Changing a Small Protein Binder for HARBI1, One Step at a Time

The target is the putative nuclease HARBI1 from Ischnura elegans, or possibly one domain of it.

Target sequence: MRQVLSLSGMVICIPSKGEYEAIGAGFARMARSDELRCVVGAIHGCHVEVMPSGPNRADYFSRKLRYSIQFQAVCDHMGKFVDVFAEYPGSVHYSRVFMASLLYVNALYPPQGYAILGDSGYPCIAEPIAVLTPYREPVAGPIQARFNAHHRRGRNIIERSFGMLKTRWNCIFMKRVTLRHTRVANVIGACCIMHNICLTNGDILVGGELVGEEEYMVGMVGHHENGFNLRDNIARRMS

Starting binder sequence: MSDIVEKLRTSKDPEEAKEAIRQLVKELREDPGLLAEFADKVVAVIFKSPGKKASDVTKEELLEAIDSL

Modelled complex:
């Protein structure tokens, strides 16, 4: 009987309902707080430097004074990508990239009653999908500081995934891309596909740098009172 | 590339599959043109299913893309 190891099904796939409990338990364990069992993902984004040509090249000019395409992904508790979005030029703030993504527009993930962890560059919201972000520093008190510590522990997994991704594919992420910018989104997708394949088969790239660079790009984050209330309720329940 | 695909399809040894994947990654890392062709093959498979993006590729479709390199 022939057997293809680990390759059946979709490589990048929104988790099914049967997986949510295991994912939440994984995040709660990593974050060291059972109050984060509702967390079923972590979201992060970064820029990929490109050399655009043609009449629309200015759209790709970012605040970092480089031409780029923005890339956003969500991972599970194992650091496997479950959603990837790489369609927007570098001049667009990534909170707007998030709000333009099918993840947000169609409320694809997480399901109601669950949340994903985002850095301060994402909106803290409960609808249409729940995103939990850290309290802005300096925090008001020890309740907020404790939440931020657990939140940081829980987000470590996606920062490690982006670090592994960038280290493994440094020809794309660490250097100016020699490919036409119109092909780069598909190449990012292929790199993410290979990331999941490598993780599924136990090929963990040691020594990758954690990626936190997108956190300082926050200027116009849309926060929502319902998201603040959700975060406050979780923070109060933490010991 | 065909050797790598055959190992991924037929191997019952997890370490053999792991090594095949490692070799694939090495070849793609060392040749950006090959990586771009791999991505293009993934896109070509996607056009068989309207509305599908690179992130929606199945493992079977991935193997087809690798085999065609």
């Amino acid at each position: 009987m022939r057997q293809v190891l680990s390759l059946s099904g979709m490589v990048i796939c929104i988790p099914s309902k049967g997986e949510y409990e295991a994912i939440g338990a994984g995040f709660a364990r990593m974050a060291r707080s059972d109050e984060l069992r509702c967390v079923v993902g972590a979201i992060h984004g970064c820029h990929v430097e490109v050399m655009p040509s043609g009449p629309n090249r200015a759209d790709y000019f970012s605040r970092k004074l480089r031409y780029s395409i923005q890339f956003q992904a969500v991972c599970d508790h194992m650091g496997k990508f479950v959603d990837v979005f790489a369609e927007y030029p570098g001049s667009v703030h990534y909170s707007r990239v998030f709000m333009a993504s099918l993840l947000y527009v169609n409320a694809l993930y997480p399901p109601q009653g669950y949340a994903i962890l985002g850095d301060s560059g994402y909106p803290c919201i409960a609808e249409p999908i729940a995103v939990l972000t850290p309290y802005r520093e300096p925090v008001a008190g020890p309740i907020q500081a404790r939440f931020n510590a657990h939140h940081r522990r829980g987000r470590n997994i996606i920062e490690r995934s982006f670090g592994m991704l960038k280290t493994r594919w440094n020809c794309i992420f660490m250097k100016r891309v020699t490919l036409r910018h119109t092909r780069v989104a598909n190449v990012i997708g292929a790199c993410c596909i290979m990331h999941n394949i490598c993780l599924t088969n136990g090929d963990i790239l040691v020594g990758g740098e954690l990626v936190g660079e997108e956190e300082y790009m926050v200027g116009m984050v849309g926060h929502h009172e319902n998201g603040f209330n959700l975060r406050d309720n979780i923070a109060r329940r933490m010991s | 590339m065909s050797d790598i695909v055959e190992k991924l399809r037929t191997s019952k040894d997890p370490e053999e599959a792991k090594e095949a994947i490692r070799q694939l990654v090495k070849e793609l890392r060392e040749d950006p043109g090959l990586l771009a062709e791999f991505a293009d093959k993934v896109v070509a498979v996607i056009f068989k299913s309207p509305g599908k993006k690179a992130s929606d590729v199945t493992k079977e479709e991935l193997l087809e893309a690798i085999d065609s390199l």

Every structure, and every effect on binding given here, comes from computer prediction, not from a laboratory measurement.

Estimate whether changing L28Y and R29K together, both on the binder's helix 2, improves, impairs, or maintains binding.

Prediction: Likely impairs, by a large margin, so the starting design stays the current lead. In that lead, L28 rests against the target's W169, while the R29 side chain hydrogen-bonds to the backbone of the target's R168 and lies against R168 and W169. With both changes, the model settles on no reliable arrangement, so the new contacts cannot be read. One inference is that lysine, though still positive, replaces arginine's broad, flat group poorly beside W169. The two changes came together, so neither can be blamed alone.

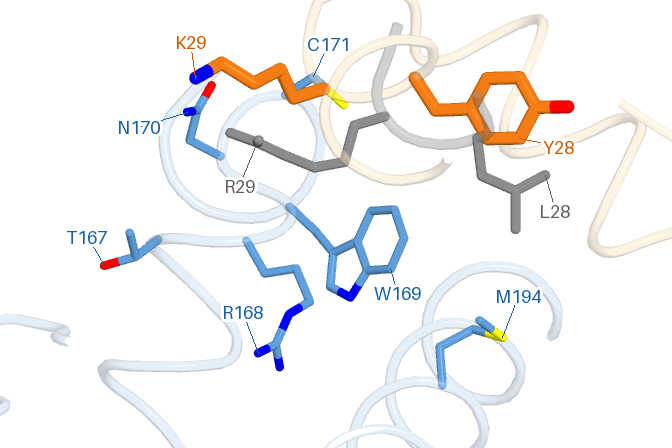
Close-up of L28Y and R29K, with the old side chains gray, the new ones orange and the target's residues, including R168 and W169, blue. These views use one predicted model apiece and draw its polar contacts as dashes; the description keeps to bonds found in a majority of the models.

Is the interaction with the target likely to be reinforced by A17I, a change on helix 2 of the binder?

Prediction: Yes, likely reinforced, and A17I is carried into the current lead. A17 makes no lasting contact with the target. I17 only grazes the target's N201, but elsewhere the binder's L62, on helix 4, now lies against the target's M10. The likely reason is that isoleucine offers more nonpolar surface than alanine, although the new contacts are modest.

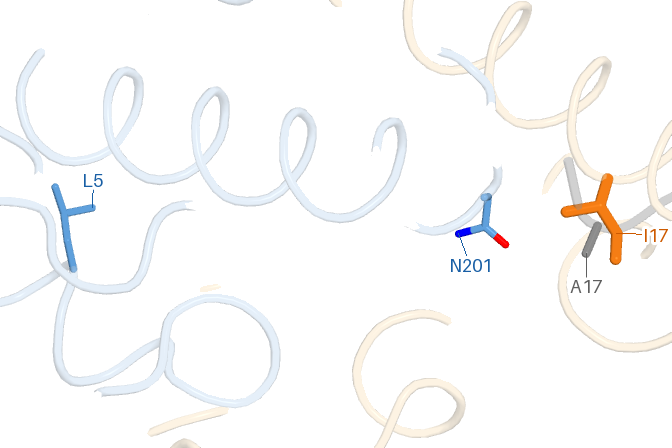
Close-up of A17I, with the target's L5 and N201 drawn.

Is the D40L variant, changed on helix 3 of the binder, an improvement over the current lead for binding the target?

Prediction: No, it's a step backward, and the current lead stays as it was. D40 forms a salt bridge with the target's R183, a helix residue. L40 has no lasting contact with the target, and the hydrogen bond from the backbone of the binder's A36 to R183 disappears as well. The inference is simple: leucine has no negative charge to pair with a positive arginine.

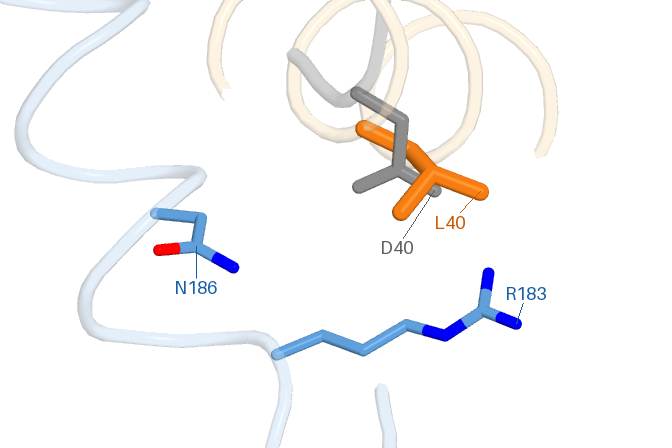
Close-up of D40L, with the target's R183 and N186 drawn.

Relative to the current lead, is the variant with A36S on helix 3 and L62Q on helix 4 a tighter or a looser binder of the target?

Prediction: Looser, by a large margin, so neither change is kept. A36 sits against the target's L179, and its backbone hydrogen-bonds to R183. S36 still hydrogen-bonds to R183 but no longer rests on L179. At the other position, L62 and Q62 both lie against the target's M10. The whole binder also shifts in its predicted position. Both changes add polarity beside nonpolar target residues, which may be the trouble, but the pair does not show which one matters more.

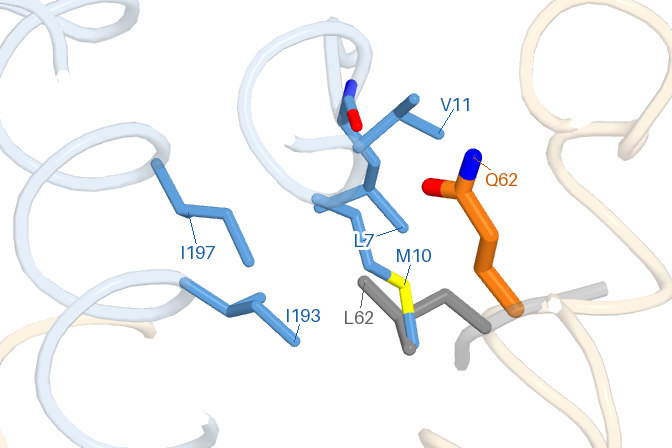
Close-up of L62Q, with the target's L7, M10, V11, I193 and I197 drawn.

Describe the change in predicted affinity resulting from I17Q and I21V, made together on helix 2.

Prediction: Predicted affinity falls, and the current lead keeps both isoleucines. I17 grazes the target's N201, whereas Q17 has no lasting contact. I21 lies against I197 and N201 of the target; V21 keeps I197, loses N201 and picks up C198, as the binder's position shifts. Both changes give up nonpolar surface, a plausible reason for the loss, though the two effects cannot be separated.

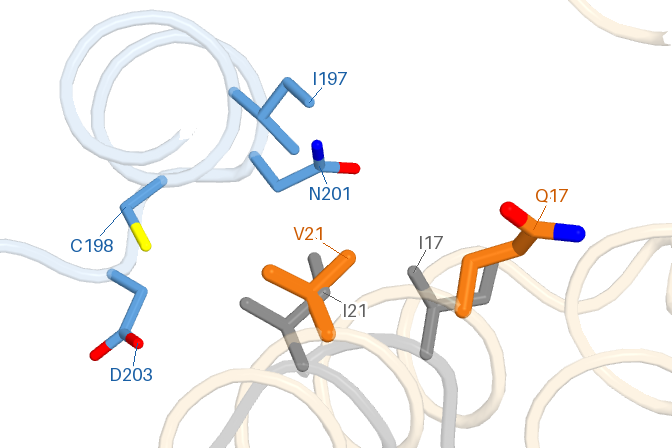
Close-up of I17Q and I21V, with the target's I197, C198, N201 and D203 drawn.

Estimate whether P32E and V43I, both on helix 3 of the binder, together improve, impair, or maintain binding.

Prediction: Likely improves, and both changes join the current lead. P32 rests against the target's loop residue L179. E32 keeps that contact and adds a hydrogen bond to the neighboring T178. V43 and I43 both lie against the target's N186. The backbone hydrogen bond from A36 to R183 is lost, yet the variant still comes out ahead. A likely contributor is that glutamate's side chain can hydrogen-bond with threonine, which proline's cannot, but the larger side chain at 43 may share the credit.

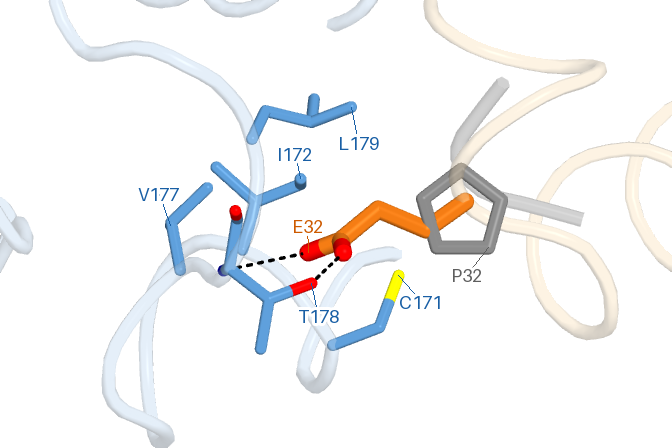
Close-up of P32E, with the target's C171, I172, V177, T178 and L179 drawn.

Is the interaction with the target likely to be reinforced by E37D, on helix 3 of the binder?

Prediction: No, likely left as is, so the change is not carried forward. E37 only grazes the target's R183, while D37 forms a salt bridge with it. The backbone of A36 also regains its hydrogen bond to R183, and D40 gains one to N186. These additions bring no predicted benefit. Perhaps a further negative charge adds little because D40 already supplies one near R183.

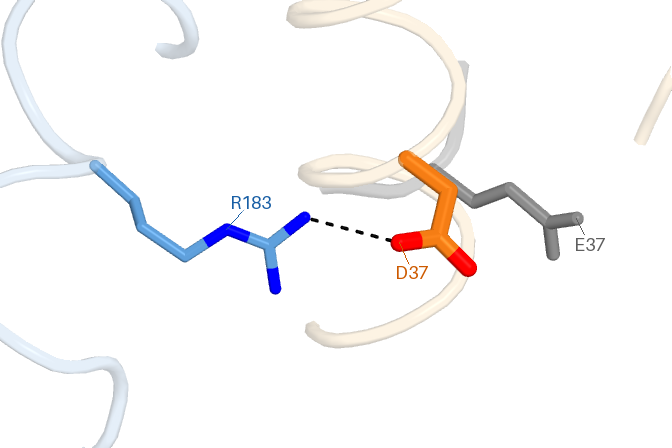
Close-up of E37D, with the target's R183 drawn.

Is the variant with I46L and F47M, neighbors on helix 3, an improvement over the current lead for binding the target?

Prediction: No, it's a step backward, and the current lead stays. Neither I46 nor F47 has a lasting contact with the target, and neither do L46 and M47. The contacts therefore do not explain the result, and since the changes came together, it cannot be assigned to one of them.

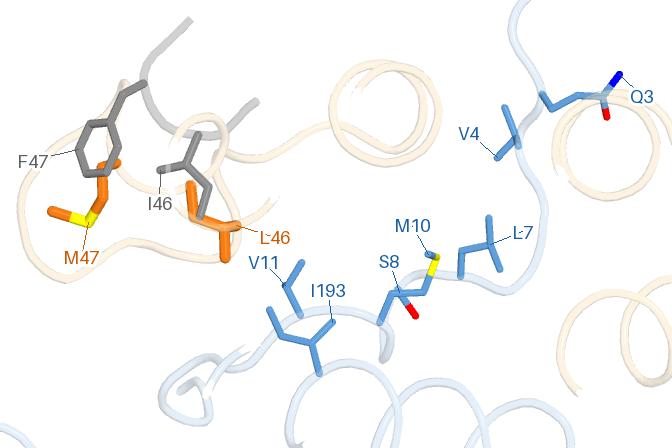
Close-up of I46L and F47M, with target residues including L7, M10, V11 and I193 drawn.

Relative to the current lead, is the variant with F47R on helix 3 and E60D on helix 4 a tighter or a looser binder of the target?

Prediction: Neither; its predicted affinity matches the current lead, which is left unchanged. F47 makes no lasting contact, and R47 only grazes the target's N186. E60 and D60 both stay clear of the target. Elsewhere, the binder's L8 and K59 come to rest against the target's L5. Both changes are at positions with little contact to lose, which fits the flat result.

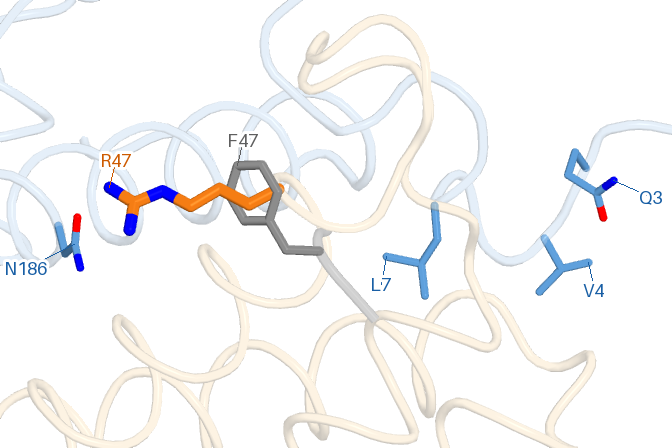
Close-up of F47R, with the target's Q3, V4, L7 and N186 drawn.

Describe the change in predicted affinity resulting from E32K, on helix 3 of the binder.

Prediction: Predicted affinity falls, and by a large margin, so E32 stays in the current lead. E32 hydrogen-bonds to the target's T178 and rests against L179. K32 loses both contacts and lies against C171 instead. The binder shifts, and two other contacts vanish: R22 with the target's D203, and A36 with L179. This change was made alone, so the drop belongs to it. A reversed charge that no longer pairs with T178 is the likely reason.

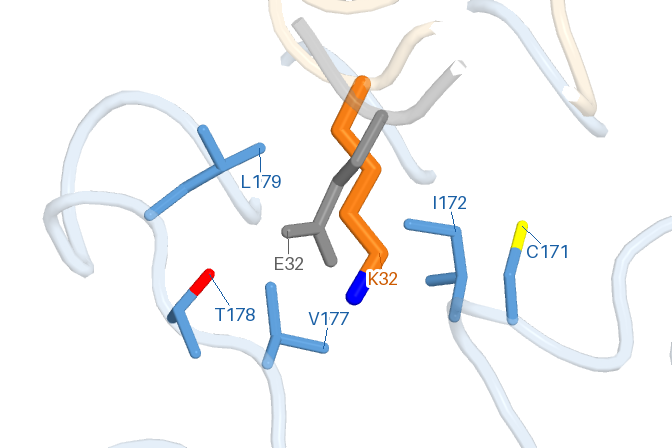
Close-up of E32K, with the target's C171, I172, V177, T178 and L179 drawn.

Estimate whether F47R, this time on its own on helix 3, improves, impairs, or maintains binding.

Prediction: Likely maintains, and the current lead keeps F47. Neither F47 nor R47 has a lasting contact with the target here, though the neighboring I46 now rests against the target's V11. With no contact at stake, exchanging an aromatic side chain for a charged one seems to cost little.

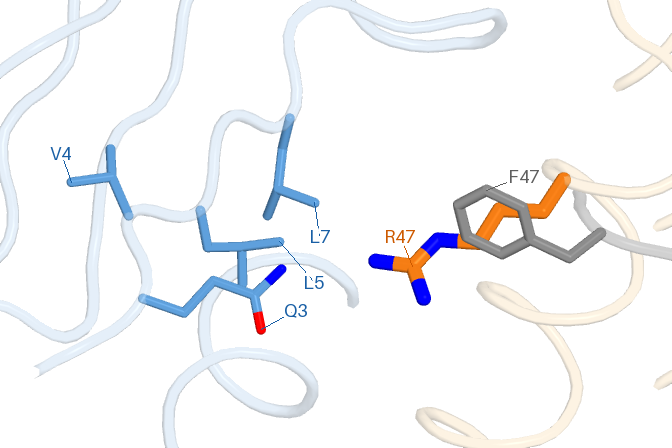
Close-up of F47R, with the target's Q3, V4, L5 and L7 drawn.

Is the interaction with the target likely to be reinforced by K18P on helix 2 together with I43V on helix 3?

Prediction: No, likely undermined, and severely; the current lead stays. The K18 side chain hydrogen-bonds to the backbone of the target's G202 and lies against G202 and D203, both in a loop. P18 only grazes N201. I43 and V43 both rest against N186. New contacts appear, from D56 to the target's M10 and from L62 to I193 and I197, but they do not rescue the variant. Proline has neither lysine's charge nor its hydrogen-bonding group, a likely factor, although I43V may contribute.

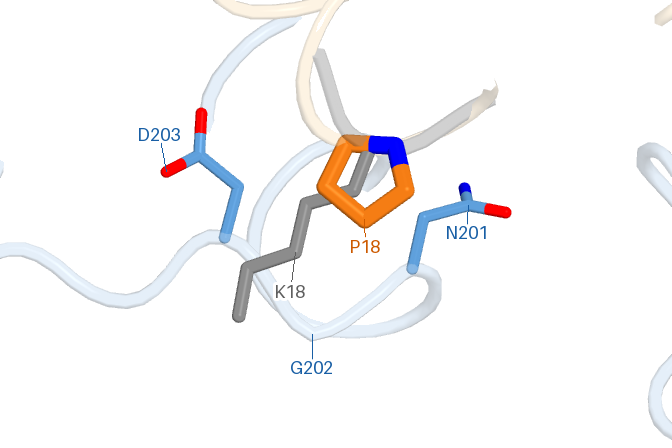
Close-up of K18P, with the target's N201, G202 and D203 drawn.

Is the variant with V42M on helix 3 and A54F in a loop of the binder an improvement over the current lead for binding the target?

Prediction: No, it's a step backward, and neither change is kept. V42 grazes the target's I193, while M42 rests firmly against it. A54 has no lasting contact, whereas F54 meets N186, G189 and I193. The one listed loss is between R22 and the target's D203. More contact does not bring better predicted binding here. The bulk of phenylalanine might be hard to accommodate, but the contacts do not settle the matter.

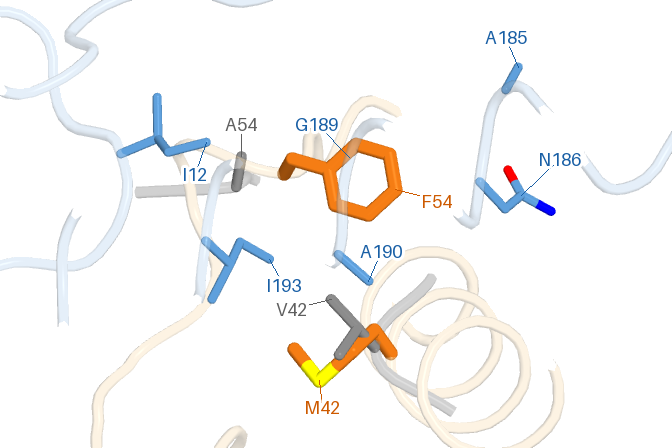
Close-up of V42M and A54F, with the old binder laid onto the new pose and the target's N186, G189, A190 and I193 among the residues drawn.

Relative to the current lead, is the variant with E32A and L35F, both on helix 3, a tighter or a looser binder of the target?

Prediction: Looser, by a large margin, so the current lead remains. E32 has its hydrogen bond to T178 and its contact with L179; A32 has no lasting contact at all. L35 rests against the target's W169, I172, V187 and C191, and F35 keeps all four while adding A190. The binder shifts, gaining hydrogen bonds from the A36 backbone to R183 and from D40 to N186, but losing K18's contact with D203. Alanine is too small and nonpolar to replace glutamate's interactions, a likely part of the loss; the effect of L35F remains unseparated.

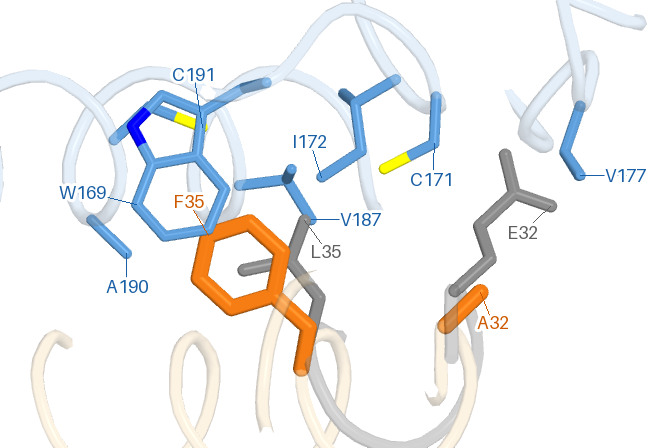
Close-up of E32A and L35F, with target residues including W169, I172, V187 and C191 drawn.

Describe the change in predicted affinity resulting from I21S on helix 2 and E32D on helix 3, made together.

Prediction: Predicted affinity falls by a large margin, and the current lead is unchanged. I21 lies against the target's I197, C198 and N201, and E32 bonds to T178 and rests against L179. With both changes, the model finds no arrangement it can trust, so no new contacts can be described. Serine is small and polar where isoleucine meets nonpolar residues, which may matter, but E32D could be responsible too.

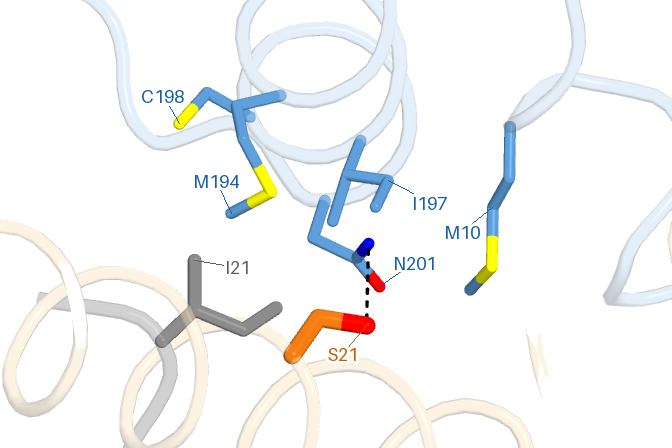
Close-up of I21S, with the target's M10, M194, I197, C198 and N201 drawn.

Estimate whether F38I, on helix 3 of the binder, improves, impairs, or maintains binding.

Prediction: Likely impairs, by a large margin, so F38 stays in the current lead. F38 rests against A190 and M194 on a target helix, and I38 has no lasting contact. As the binder shifts, L28 reaches M194, D40 hydrogen-bonds to N186 and A54 meets I193. In exchange, K18 loses its hydrogen bond to G202 and its contact with D203, and I21 loses I197. Isoleucine is nonpolar too, so the inference is that this site needs phenylalanine's larger aromatic side chain.

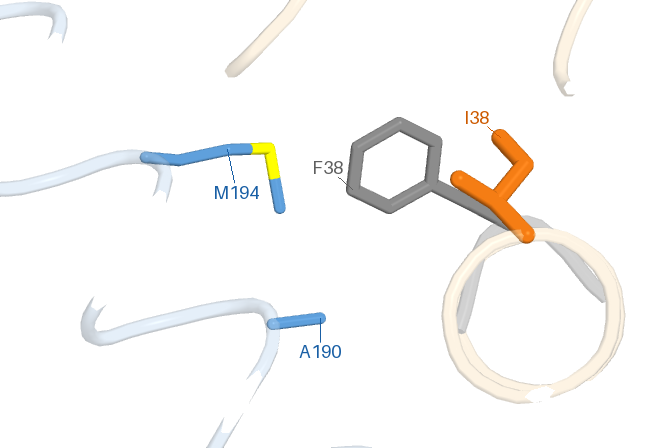
Close-up of F38I, with the target's A190 and M194 drawn.

Is the interaction with the target likely to be reinforced by K18N on helix 2 together with F47M on helix 3?

Prediction: No, likely undermined, and the current lead stays. K18 hydrogen-bonds to the backbone of G202 and rests against G202 and D203. N18 merely grazes N201, G202 and D203. Neither F47 nor M47 has a lasting contact. Asparagine is shorter than lysine and uncharged, which may explain the weaker hold on this loop, though F47M cannot be ruled out as a contributor.

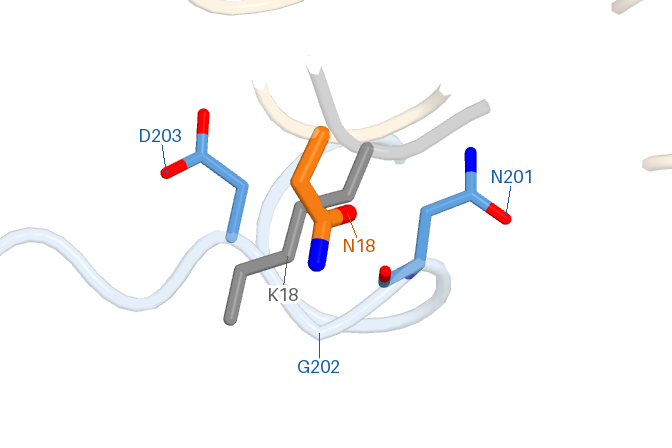
Close-up of K18N, with the target's N201, G202 and D203 drawn.

Is the variant with V42I and F47R, both on helix 3, an improvement over the current lead for binding the target?

Prediction: Yes, an improvement, and both changes are carried forward. V42 only grazes I193, while I42 rests against A190 and I193 of the target. F47 has no lasting contact, and R47 just grazes S8. The binder shifts, with D40 gaining a hydrogen bond to N186, I43 reaching M10 and I46 reaching I193. Isoleucine's extra nonpolar bulk suits these neighbors. F47R alone left predicted binding level, so V42I, or the pair acting together, is the likelier source of the gain.

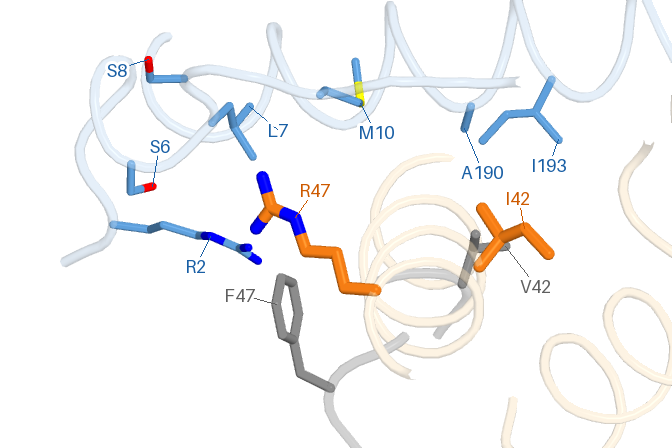
Close-up of V42I and F47R, with target residues including S8, M10, A190 and I193 drawn.

The overall best is therefore this last variant, which carries A17I, P32E, V42I, V43I and F47R. It is predicted to bind far better than the starting design, and the model is confident in its interface.

Best binder sequence: MSDIVEKLRTSKDPEEIKEAIRQLVKELREDEGLLAEFADKIIAVIRKSPGKKASDVTKEELLEAIDSL

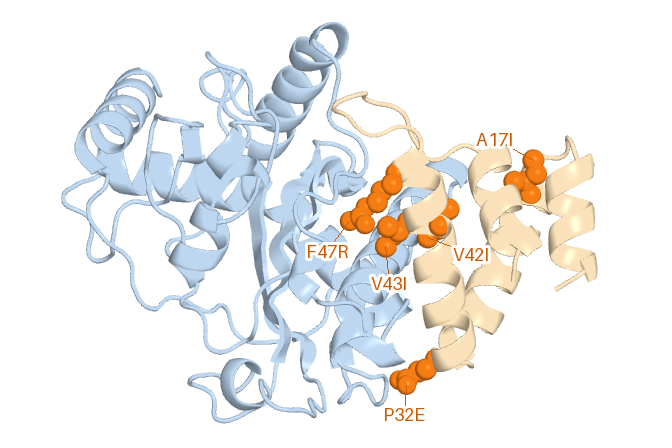
The whole final complex, with the target pale blue, the binder pale orange and the side chains that differ from the start shown as orange spheres.

What does this target want from a binder? The predictions favor a nonpolar core with charged and polar contacts around it. At the core, F38 should stay a large aromatic, since isoleucine alone costs a great deal. L35 and I21 meet nonpolar target residues, and every replacement tried there came with a predicted loss, always alongside another change. Isoleucine is favored at 17, and probably at 42 and 43, where its gains came in pairs.

Around the core, D40 should keep its negative charge for R183. E32 is best left as glutamate: lysine alone is strongly unfavorable, and alanine and aspartate fared badly in pairs. K18 appears to need its long, positive side chain near G202 and D203, and R29 its arginine beside R168 and W169, though neither was tested alone. Position 47 is forgiving of arginine.

The predictions advise against reversing charge at 32, removing it at 40, or shrinking the side chain at 38. They also urge caution about adding polarity at 36 and 62, or bulk at 54, where paired changes leave the cause open. Finally, extra contacts are no guarantee: E37D gained several without any predicted benefit.